# Reshaping a minibinder for a DRTGG domain-containing protein

The target is a bacterial DRTGG domain-containing protein.

Target sequence: MKAIYITSTEPYSGKSAVCLALGRKLQAKGLKIGYLKPVSTQPWRTSEGHLVDEDAAFFCKMLNLNENPTELSPVIITPSILRSRLKGLGTEDLLDKIIQSAGRIGKGKDVLILEGGASLREGYTMGISNLRVAEALGAPALVMIRYHKEMQIIDDVFAARIKLGEQYLGVIFNHVPEEARPFVEEYAQPYLQEQGITVLGNLPSNPRLSALCIGELIDLLGAEVLTECLDPHALVEVFTVGAMTVDAALSRFRRQQNKAVITGGDRADIQLAALETSTVVLILTGYLHPSPVVLQQAESLGVPVLLVKRNTMETVETIERAYGKTRLGQPEKVDAFMHLLDENVALDIVYKTLEID

Starting binder sequence: GPTLEELQLLARMILRFWAFELETIQLYQEILRMKANGDDPDVIARKQAKNERMKIELRQLETATNAQRALVADKERAAQ

The predicted pose of the binder on its target:
């Protein structure tokens, strides 16, 4: 049984998407796949009272695994557990617990996919850093690095190499904007390869893979629908809040396509400005009903109007959190991401390391 | 019906709420940009703490504004 540890330098770098896509590709090769997320810091409680990691539950569902999701995150860190450990009250060997869980879940499996925590900085206080876990399980580590700046992505690779030591397998750069791809491909990747540092490839920024559809927004926001939504599957690629003035808002709205506009229910001026542009949904906050003029205009243009109880700040925060944690919950998105991996990432290095033909 | 003073107070509260809400959103969006750029974590943490305090104040302003809206609405119904 072989294992691979997938981690990232920071949250929202595509770690879970790679775990899912790799798992699907390995299953397509006829392999039996195990999954473990050794450490969970963001669990949620089921109706039966069990703590479950959201990524683990999602992975099981999408790959039709038979394991109970509660068993796939052996270590759960809550504020209470952290405080107990800082006072010296916790004595459980967390690393041993992870090793035993990996042995149990990995039994009868060809490959065990290990998903790391939110960043390479996690686990030191509790003695279960990414390096310690990957080392104990004999798992080469694949690192996801989100693109920010030219110098930063190179420094992030060096930092990851230092933090993962002999377990470092390679890096995939993710969310690379089109204008940055020449730098990444012509300068960063060749330089790192000359330094003996494996780079598997880079993945483009793809807003459609992160986008929510209107139906998902209605559910997420608990929204009341004031005008008919003819296409609840339509994707919302951009969310925007209007500027202070109508003129500034119009300038911004005209540059954006397939957007949601979020504004107060009492801002008819911004609402009408949004409807003059390419807007797929209008989200009205504060549970303040719009004027009939706005509703009539929205209906004539086929633009659904959503009414939410939250104020604009709370609505923006809720949406940004969902976009930051968007999973490949639709089969079409999983297939699209698998295609991007095939086109842009040297997965043969992974297969060779795992001794898979 | 509602007095002129009650109507003027509601208008001032609505304007204050809108202005402060946009300030709160602007700081939140700045924090997101700073995180995306990999800026200094200590500066980000201080701005996050400020943003959380602003959100608390914003909810207080919202509650007060909604109370004044209800008072004006009740007095308008009583005058009919």
């Amino acid at each position: 049984m072989k294992a691979i540890y997938i981690t990232s330098t920071e949250p929202y770098s595509g770690k879970s998407a790679v775990c899912l896509a790799l798992g699907r590709k390995l299953q397509a090769k006829g392999l039996k796949i195990g999954y473990l997320k050794p450490v969970s810091t963001q669990p949620w409680r089921t109706s039966e009272g069990h703590l479950v990691d959201e990524d683990a539950a999602f992975f099981c569902k999408m790959l039709n695994l038979n394991e109970n999701p509660t068993e796939l995150s052996p270590v759960i860190i809550t504020p209470s557990i952290l405080r107990s450990r800082l006072k010296g009250l916790g004595t459980e060997d967390l690393l041993d617990k992870i090793i035993q869980s990996a042995g149990r879940i990995g039994k009868g499996k060809d490959v065990l996919i290990l998903e790391g925590g939110a960043s390479l900085r996690e686990g030191y206080t509790m003695g279960i850093s990414n390096l310690r876990v990957a080392e104990a399980l004999g798992a080469p580590a694949l690192v996801m690095i989100r693109y920010h700046k030219e110098m930063q992505i190179i420094d992030d690779v060096f930092a990851a190499r230092i933090k993962l030591g002999e377990q470092y397998l390679g890096v995939i750069f993710n969310h690379v904007p089109e204008e940055a791809r020449p730098f990444v491909e012509e300068y960063a990747q060749p330089y790192l390869q000359e330094q003996g540092i494996t780079v598997l490839g880079n993945l483009p920024s793809n807003p459609r893979l992160s986008a929510l559809c209107i139906g998902e927004l209605i559910d997420l926001l608990g929204a009341e629908v004031l005008t008919e939504c003819l296409d609840p599957h339509a994707l919302v690629e951009v969310f925007t809040v209007g500027a202070m003035t109508v003129d500034a808002a119009l300038s911004r709205f005209r540059r954006q396509q397939n957007k949601a506009v979020i504004t107060g229910g009492d801002r008819a001026d911004i609402q009408l400005a949004a409807l003059e542009t390419s807007t797929v949904v209008l989200i009205l906050t504060g549970y303040l009903h719009p004027s009939p003029v706005v509703l009539q205009q929205a209906e004539s243009l086929g633009v659904p109007v959503l009414l939410v109880k939250r104020n604009t700040m709370e609505t923006v925060e809720t949406i940004e959190r969902a976009y930051g944690k968007t999973r490949l919950g639709q089969p079409e998105k999983v297939d699209a991401f698998m295609h991007l991996l095939d086109e842009n990432v040297a997965l043969d290095i992974v297969y060779k390391t795992l001794e898979i033909d | 019906g509602p007095t002129l003073e009650e109507l003027q107070l509601l208008a001032r509260m609505i304007l204050r709420f809108w202005a402060f809400e946009l300030e709160t959103i602007q700081l939140y969006q700045e924090i997101l940009r700073m995180k995306a750029n990999g800026d200094d974590p200590d500066v980000i943490a201080r701005k996050q703490a400020k943003n959380e305090r602003m959100k608390i104040e914003l909810r207080q302003l919202e509650t007060a504004t909604n109370a004044q809206r209800a008072l004006v609405a009740d007095k308008e119904r009583a005058a009919q």

Nothing here comes from a binding experiment: every structure and outcome is a prediction.

## The Asp266 loop and the Met313 helix

Problem: In step 1, binder Arg69 forms a salt bridge with target Asp266 and rests against Leu288 (three-digit residue numbers always belong to the target). What does R69L do?

Solution: It is predicted to be very harmful, so the starting design remains the parent, the best design so far. The variant cannot be placed reliably on the target, probably because leucine has no charge to pair with Asp266.

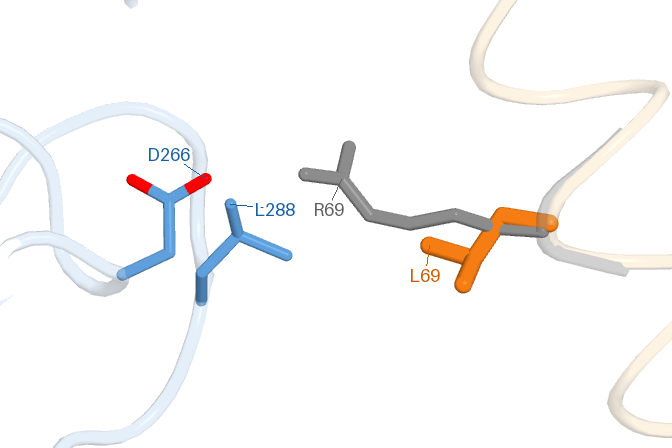
R69L overlaid on the parent near Asp266 and Leu288, with the old side chain gray, the new one orange and target residues blue. Only one of the repeated predictions is pictured each time, with dashes for its possible hydrogen bonds; the text counts only contacts that most of the models share.

Problem: Binder Ile25 lies against target Thr312 and Met313. How does I25E fare in step 2?

Solution: It scores far below the parent, with no dependable binding position. Burying a carboxylate against methionine is likely to be costly.

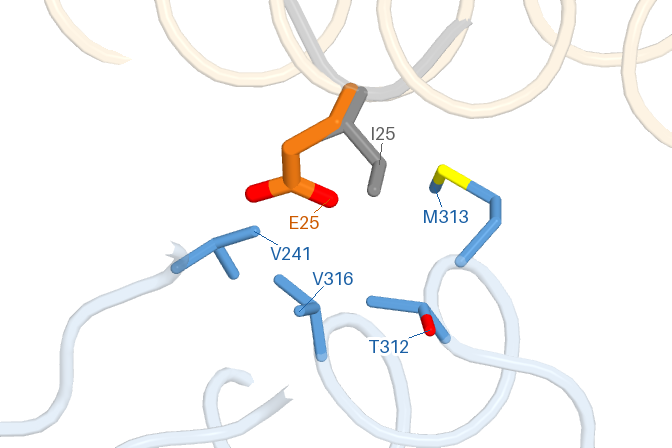
I25E overlaid on the parent near target Thr312, Met313 and Val316.

Problem: Step 3 revisits Ile25 and Arg69. It also changes Trp18, which hydrogen-bonds to target Asp266 and leans on Arg267, and Lys35, which grazes His148. What comes of W18Y/I25T/K35A/R69F?

Solution: The modelled interface deteriorates sharply, leaving the binder's placement uncertain. Losing Arg69 may contribute, as step 1 suggests, but the changes cannot be separated.

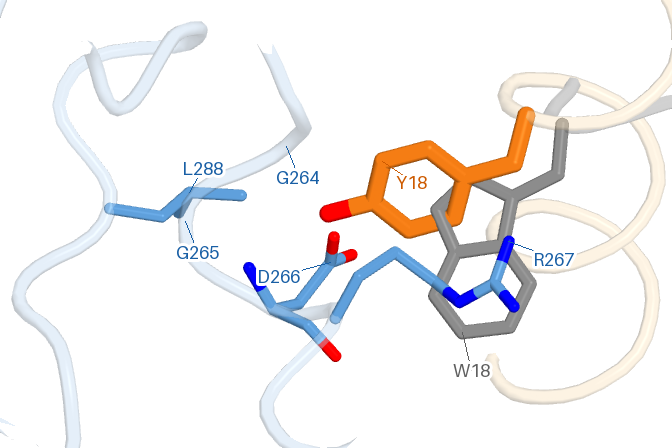
W18Y overlaid on the parent near target Asp266, Arg267 and Leu288.

Problem: Binder Lys55 runs alongside target Met313 and makes a salt bridge with Glu317. What happens with K55V in step 4?

Solution: The change is predicted to be very harmful, and no clear binding position emerges. Valine presumably lacks both the reach and the charge that suit lysine to this spot.

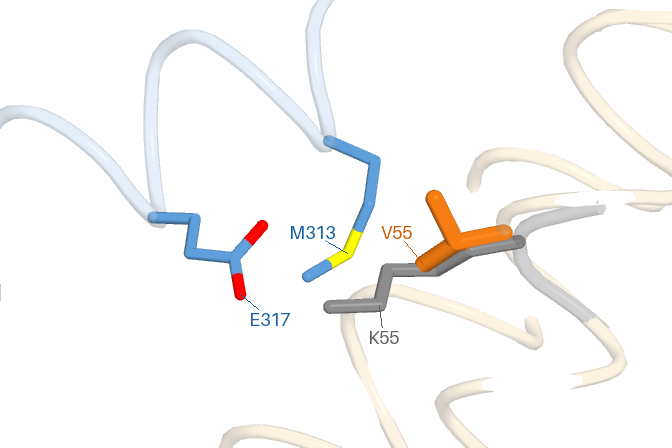
K55V overlaid on the parent near target Met313 and Glu317.

## The margins of the interface

Problem: Binder Leu15, in the first helix, has no consistent contact with the target. What does L15F do in step 5?

Solution: It scores far above the parent and is carried forward. Phe15 makes no consistent contact either, and binder Glu21 loses its hydrogen bond to the Met313 backbone. The contacts do not explain this gain.

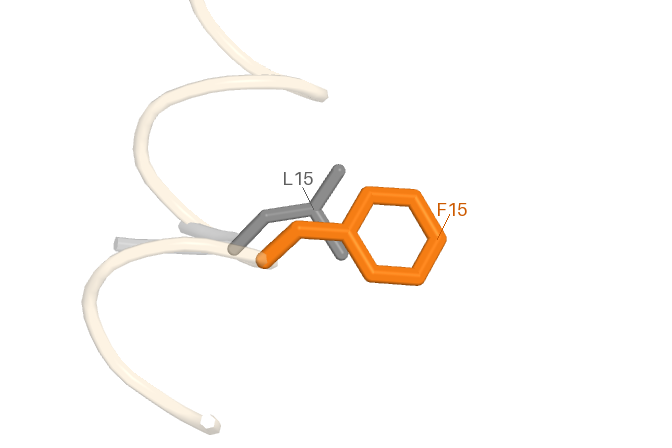
L15F, with no target residue close enough to be drawn.

Problem: Binder Asn51, in the second helix, only brushes target Met313. How does N51H fare in step 6?

Solution: The modelled interface deteriorates greatly, with no reliable placement. The larger ring may crowd its surroundings, though so faint a contact explains little.

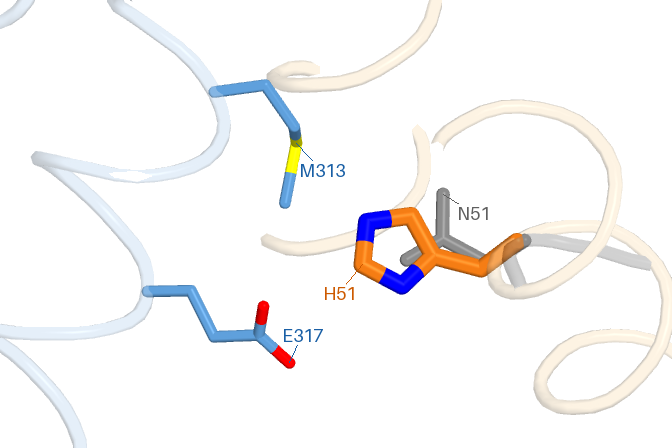
N51H overlaid on the parent near target Met313 and Glu317.

## Around Asn311 and Thr312

Problem: Binder Glu21 now hydrogen-bonds to both the backbone and the side chain of target Thr312. What follows from E21D in step 7?

Solution: It scores far below the parent, and its position on the target is unresolved. Aspartate keeps the charge but is one carbon shorter, so reach probably matters.

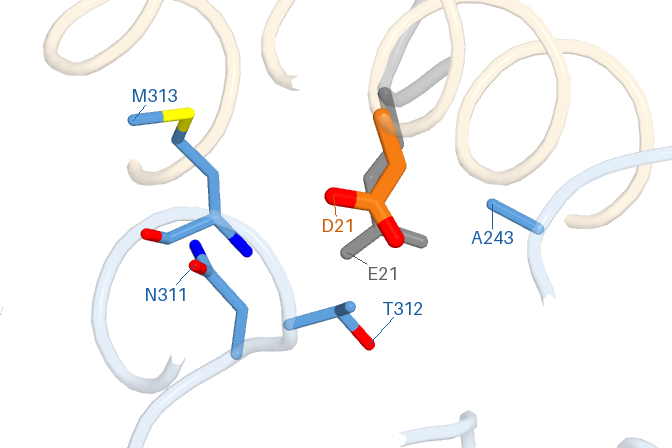
E21D overlaid on the parent near target Asn311, Thr312 and Met313.

Problem: Binder Glu62 hydrogen-bonds to target Asn311 and sits near the like charge of Glu314. What does E62D do in step 8?

Solution: It is predicted to be very harmful. Asp62 holds no lasting contact, and the binder shifts. The shorter side chain apparently cannot reach Asn311.

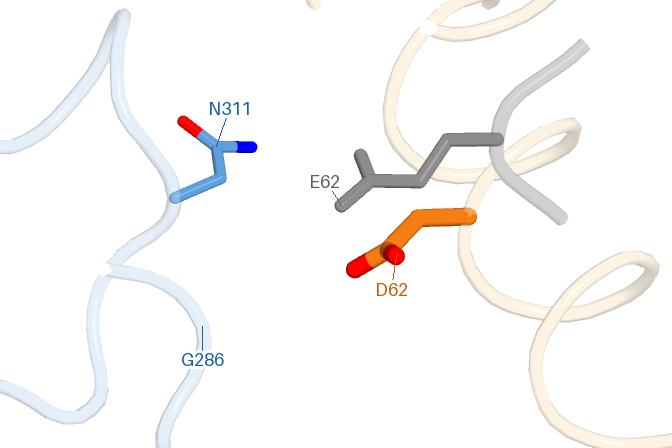
E62D beside target Gly286 and Asn311.

Problem: Step 9 returns to Glu21 and its hydrogen bonds with target Thr312. What is the effect of E21A?

Solution: The modelled interface deteriorates severely. Ala21 has no stable contact, and binder Leu22 and Thr24 lose touch with Met244 and Met313, respectively. Trp18 trades its packing against Asp266 for Thr263, Gly264 and Thr312. The glutamate seems to hold the first helix in register.

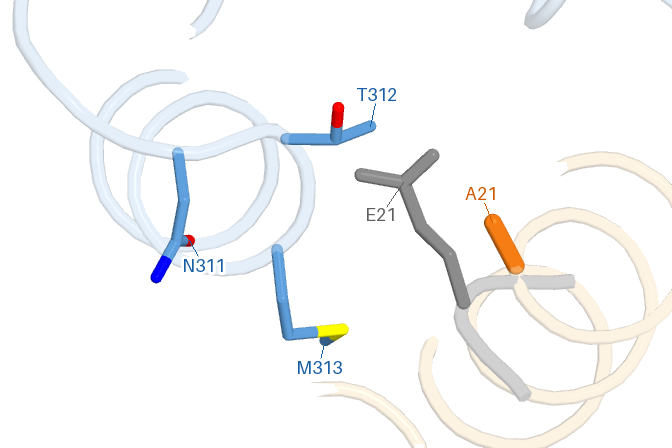
E21A beside target Asn311, Thr312 and Met313.

## Along the helix toward Glu320

Problem: Binder Leu22 touches target Ala243 and Met244, while Tyr28 covers Met313, Val316, Glu317 and Glu320. Lys35 hydrogen-bonds to His148 through its backbone, and Arg59 forms a salt bridge with Glu314. How does L22F/Y28F/K35E/R59N fare in step 10?

Solution: The set is predicted to be harmless but no real help, so the parent stays. Both phenylalanines keep the old contacts, Glu35 keeps the backbone bond, and Asn59 hydrogen-bonds to Asn311 and Glu314. Glu21 swaps the Thr312 side chain for the Met313 backbone. Preserving most contacts plausibly accounts for the tie.

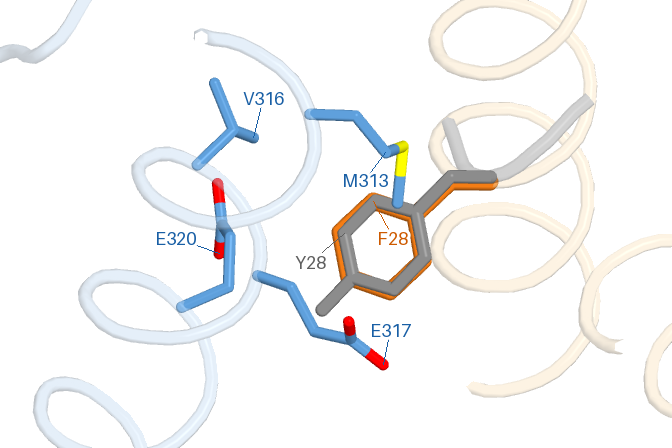
Y28F beside target Met313, Val316, Glu317 and Glu320.

Problem: Lys55 still spans target Met313 and Glu317. What does K55W do in step 11?

Solution: The variant scores far below the parent and cannot be docked with any certainty. With both valine and tryptophan faring poorly, the position probably calls for a slender, positively charged side chain.

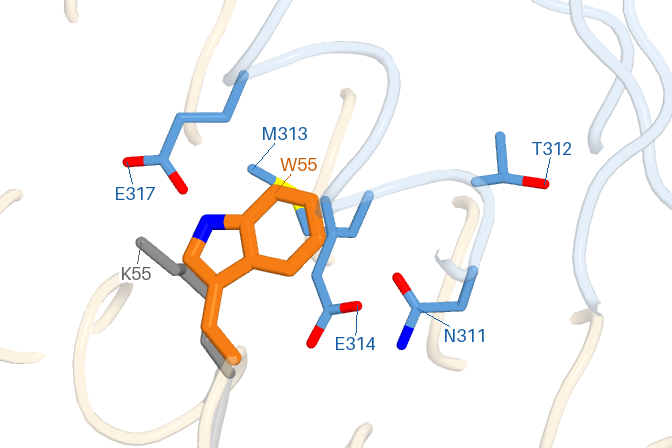
K55W overlaid on the parent near target Met313, Glu314 and Glu317.

Problem: Step 12 changes Tyr28 on the target helix, Leu32 against Glu320, Lys35 by His148, and Leu58, which skims Asn311 and Met313. What comes of Y28F/L32V/K35R/L58I?

Solution: Together they are predicted to be very harmful, giving no trustworthy placement. Y28F is tolerated in step 10, which points tentatively to the others. Valine and isoleucine branch close to the backbone and may weaken the binder's helices.

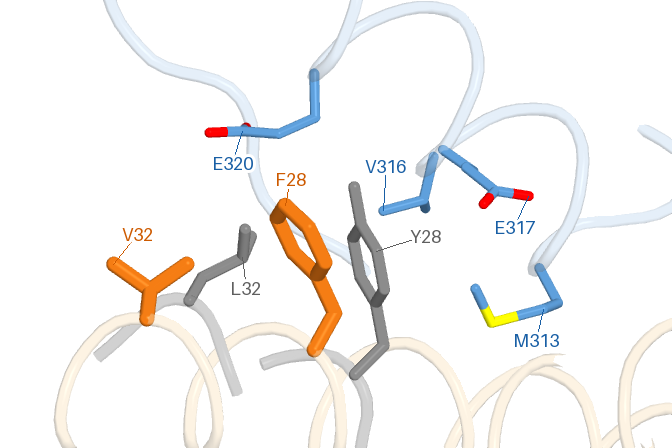
Y28F/L32V overlaid on the parent near target Met313, Val316, Glu317 and Glu320.

Problem: Binder Gln29 barely reaches target Val241. Step 13 changes it along with Leu22 (against Ala243 and Met244), Tyr28 (along the target helix) and Leu32 (against Glu320). How does L22D/Y28F/Q29Y/L32M fare?

Solution: The modelled interface improves, and this design becomes the parent. Tyr29 settles against Val316 and Glu320 and hydrogen-bonds to the latter. Phe28 and Met32 preserve the earlier contacts, while Asp22 keeps only Met244.

Elsewhere, Trp18 gains Met244, Glu21 again exchanges the Thr312 side chain for the Met313 backbone, and Ala36 loses a backbone hydrogen bond to His148. Tyrosine's ring and hydroxyl suit a partly greasy, partly acidic patch and may explain the gain, but no variant isolates Q29Y.

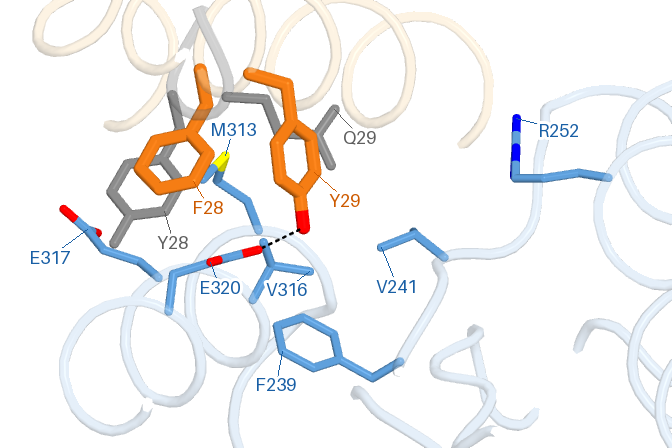
Y28F/Q29Y beside target Val241, Met313, Val316, Glu317 and Glu320.

## The Met244 loop and across the interface

Problem: Binder Trp18 touches target Met244 and Arg267 and hydrogen-bonds to Asp266. Ala19 meets Met244, Lys55 pairs with Glu317, and both Lys55 and Leu58 contact Met313. What does W18F/A19Y/K55V/L58T do in step 14?

Solution: It scores far below the parent, without a well-defined binding position. K55V alone is very harmful in step 4 and could be enough, though phenylalanine also lacks tryptophan's hydrogen-bond donor.

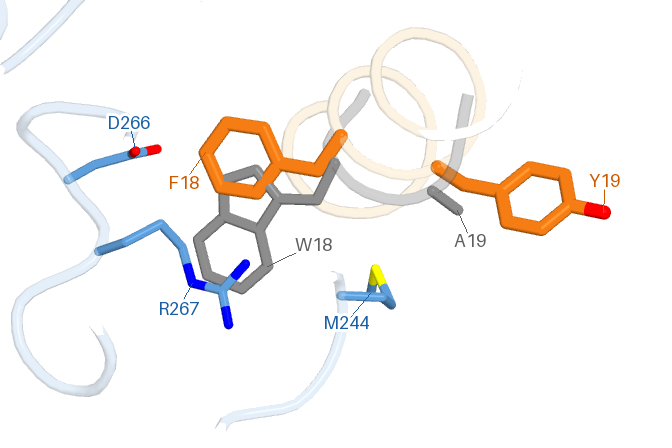
W18F/A19Y overlaid on the parent near target Met244, Asp266 and Arg267.

Problem: Step 15 changes only Ala19, which rests on target Met244. What is the effect of A19K?

Solution: It scores about level with the parent and is not kept. Lys19 still touches Met244, perhaps with its hydrocarbon stem while the charge stays in water.

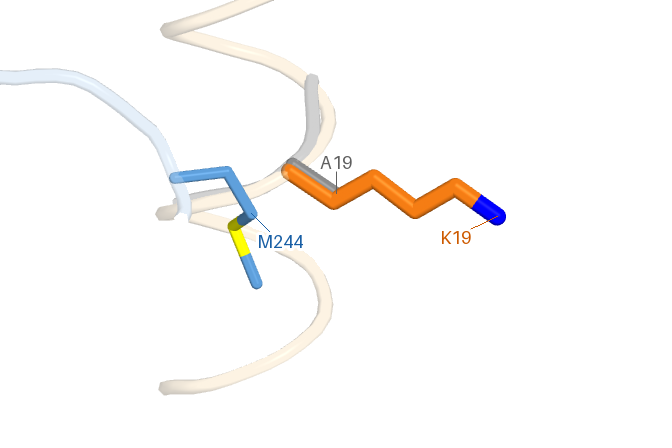
A19K beside target Met244.

Problem: Binder Glu21 hydrogen-bonds to the backbone of target Thr312 and Met313, and Tyr29 to the Glu320 side chain. Arg59 and Arg69 pair with Glu314 and Asp266. How does E21L/Y29R/R59N/R69M fare in step 16?

Solution: The modelled interface deteriorates greatly. Leu21 touches Thr312 and Met313 without hydrogen bonds, Arg29 forms a salt bridge with Glu320, Asn59 hydrogen-bonds to Asn311, and Met69 merely rests on Asp266. The binder shifts, with Trp18 leaving Asp266 and Arg267 for Val241, Gly242 and Ala243. Earlier single changes make the loss of Glu21 and Arg69 the likeliest cause.

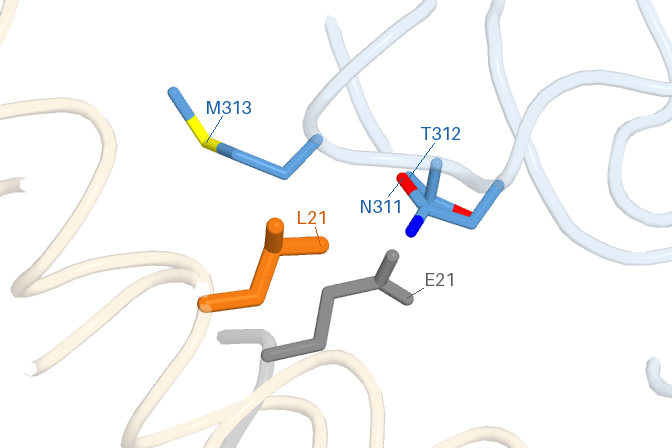
E21L beside target Asn311, Thr312 and Met313.

## The whole interface

The best design comes from step 13, carries L15F/L22D/Y28F/Q29Y/L32M, and scores far above the start with a confidently predicted interface.

Final binder sequence: GPTLEELQLLARMIFRFWAFEDETIQLFYEIMRMKANGDDPDVIARKQAKNERMKIELRQLETATNAQRALVADKERAAQ

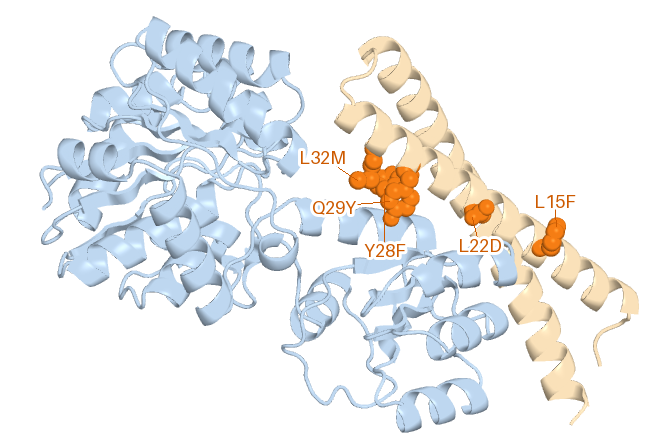
The final complex, with the target pale blue, the binder pale orange and side chains that differ from the start as orange spheres.

The predictions favor a binder that covers target Met313 and Val316 with nonpolar surface, supplied here by Ile25, Leu58 and aromatic rings at 28 and 29. Around that patch they favor long polar side chains: glutamate at 21 for the backbone at the start of the target helix, glutamate at 62 for Asn311, lysine at 55 for Glu317, and arginine at 69 for Asp266.

Trp18 links the Met244 and Asp266 loops, although it is never changed alone. Phenylalanine is favored at 15 for unclear reasons, and touches Met244 in the final model. Positions 19 and 22 appear more permissive.

The models argue against putting an acid at 25, placing histidine at 51, shortening the glutamate at 21 or 62, or replacing the positive charge at 55 or 69 with a hydrophobic side chain.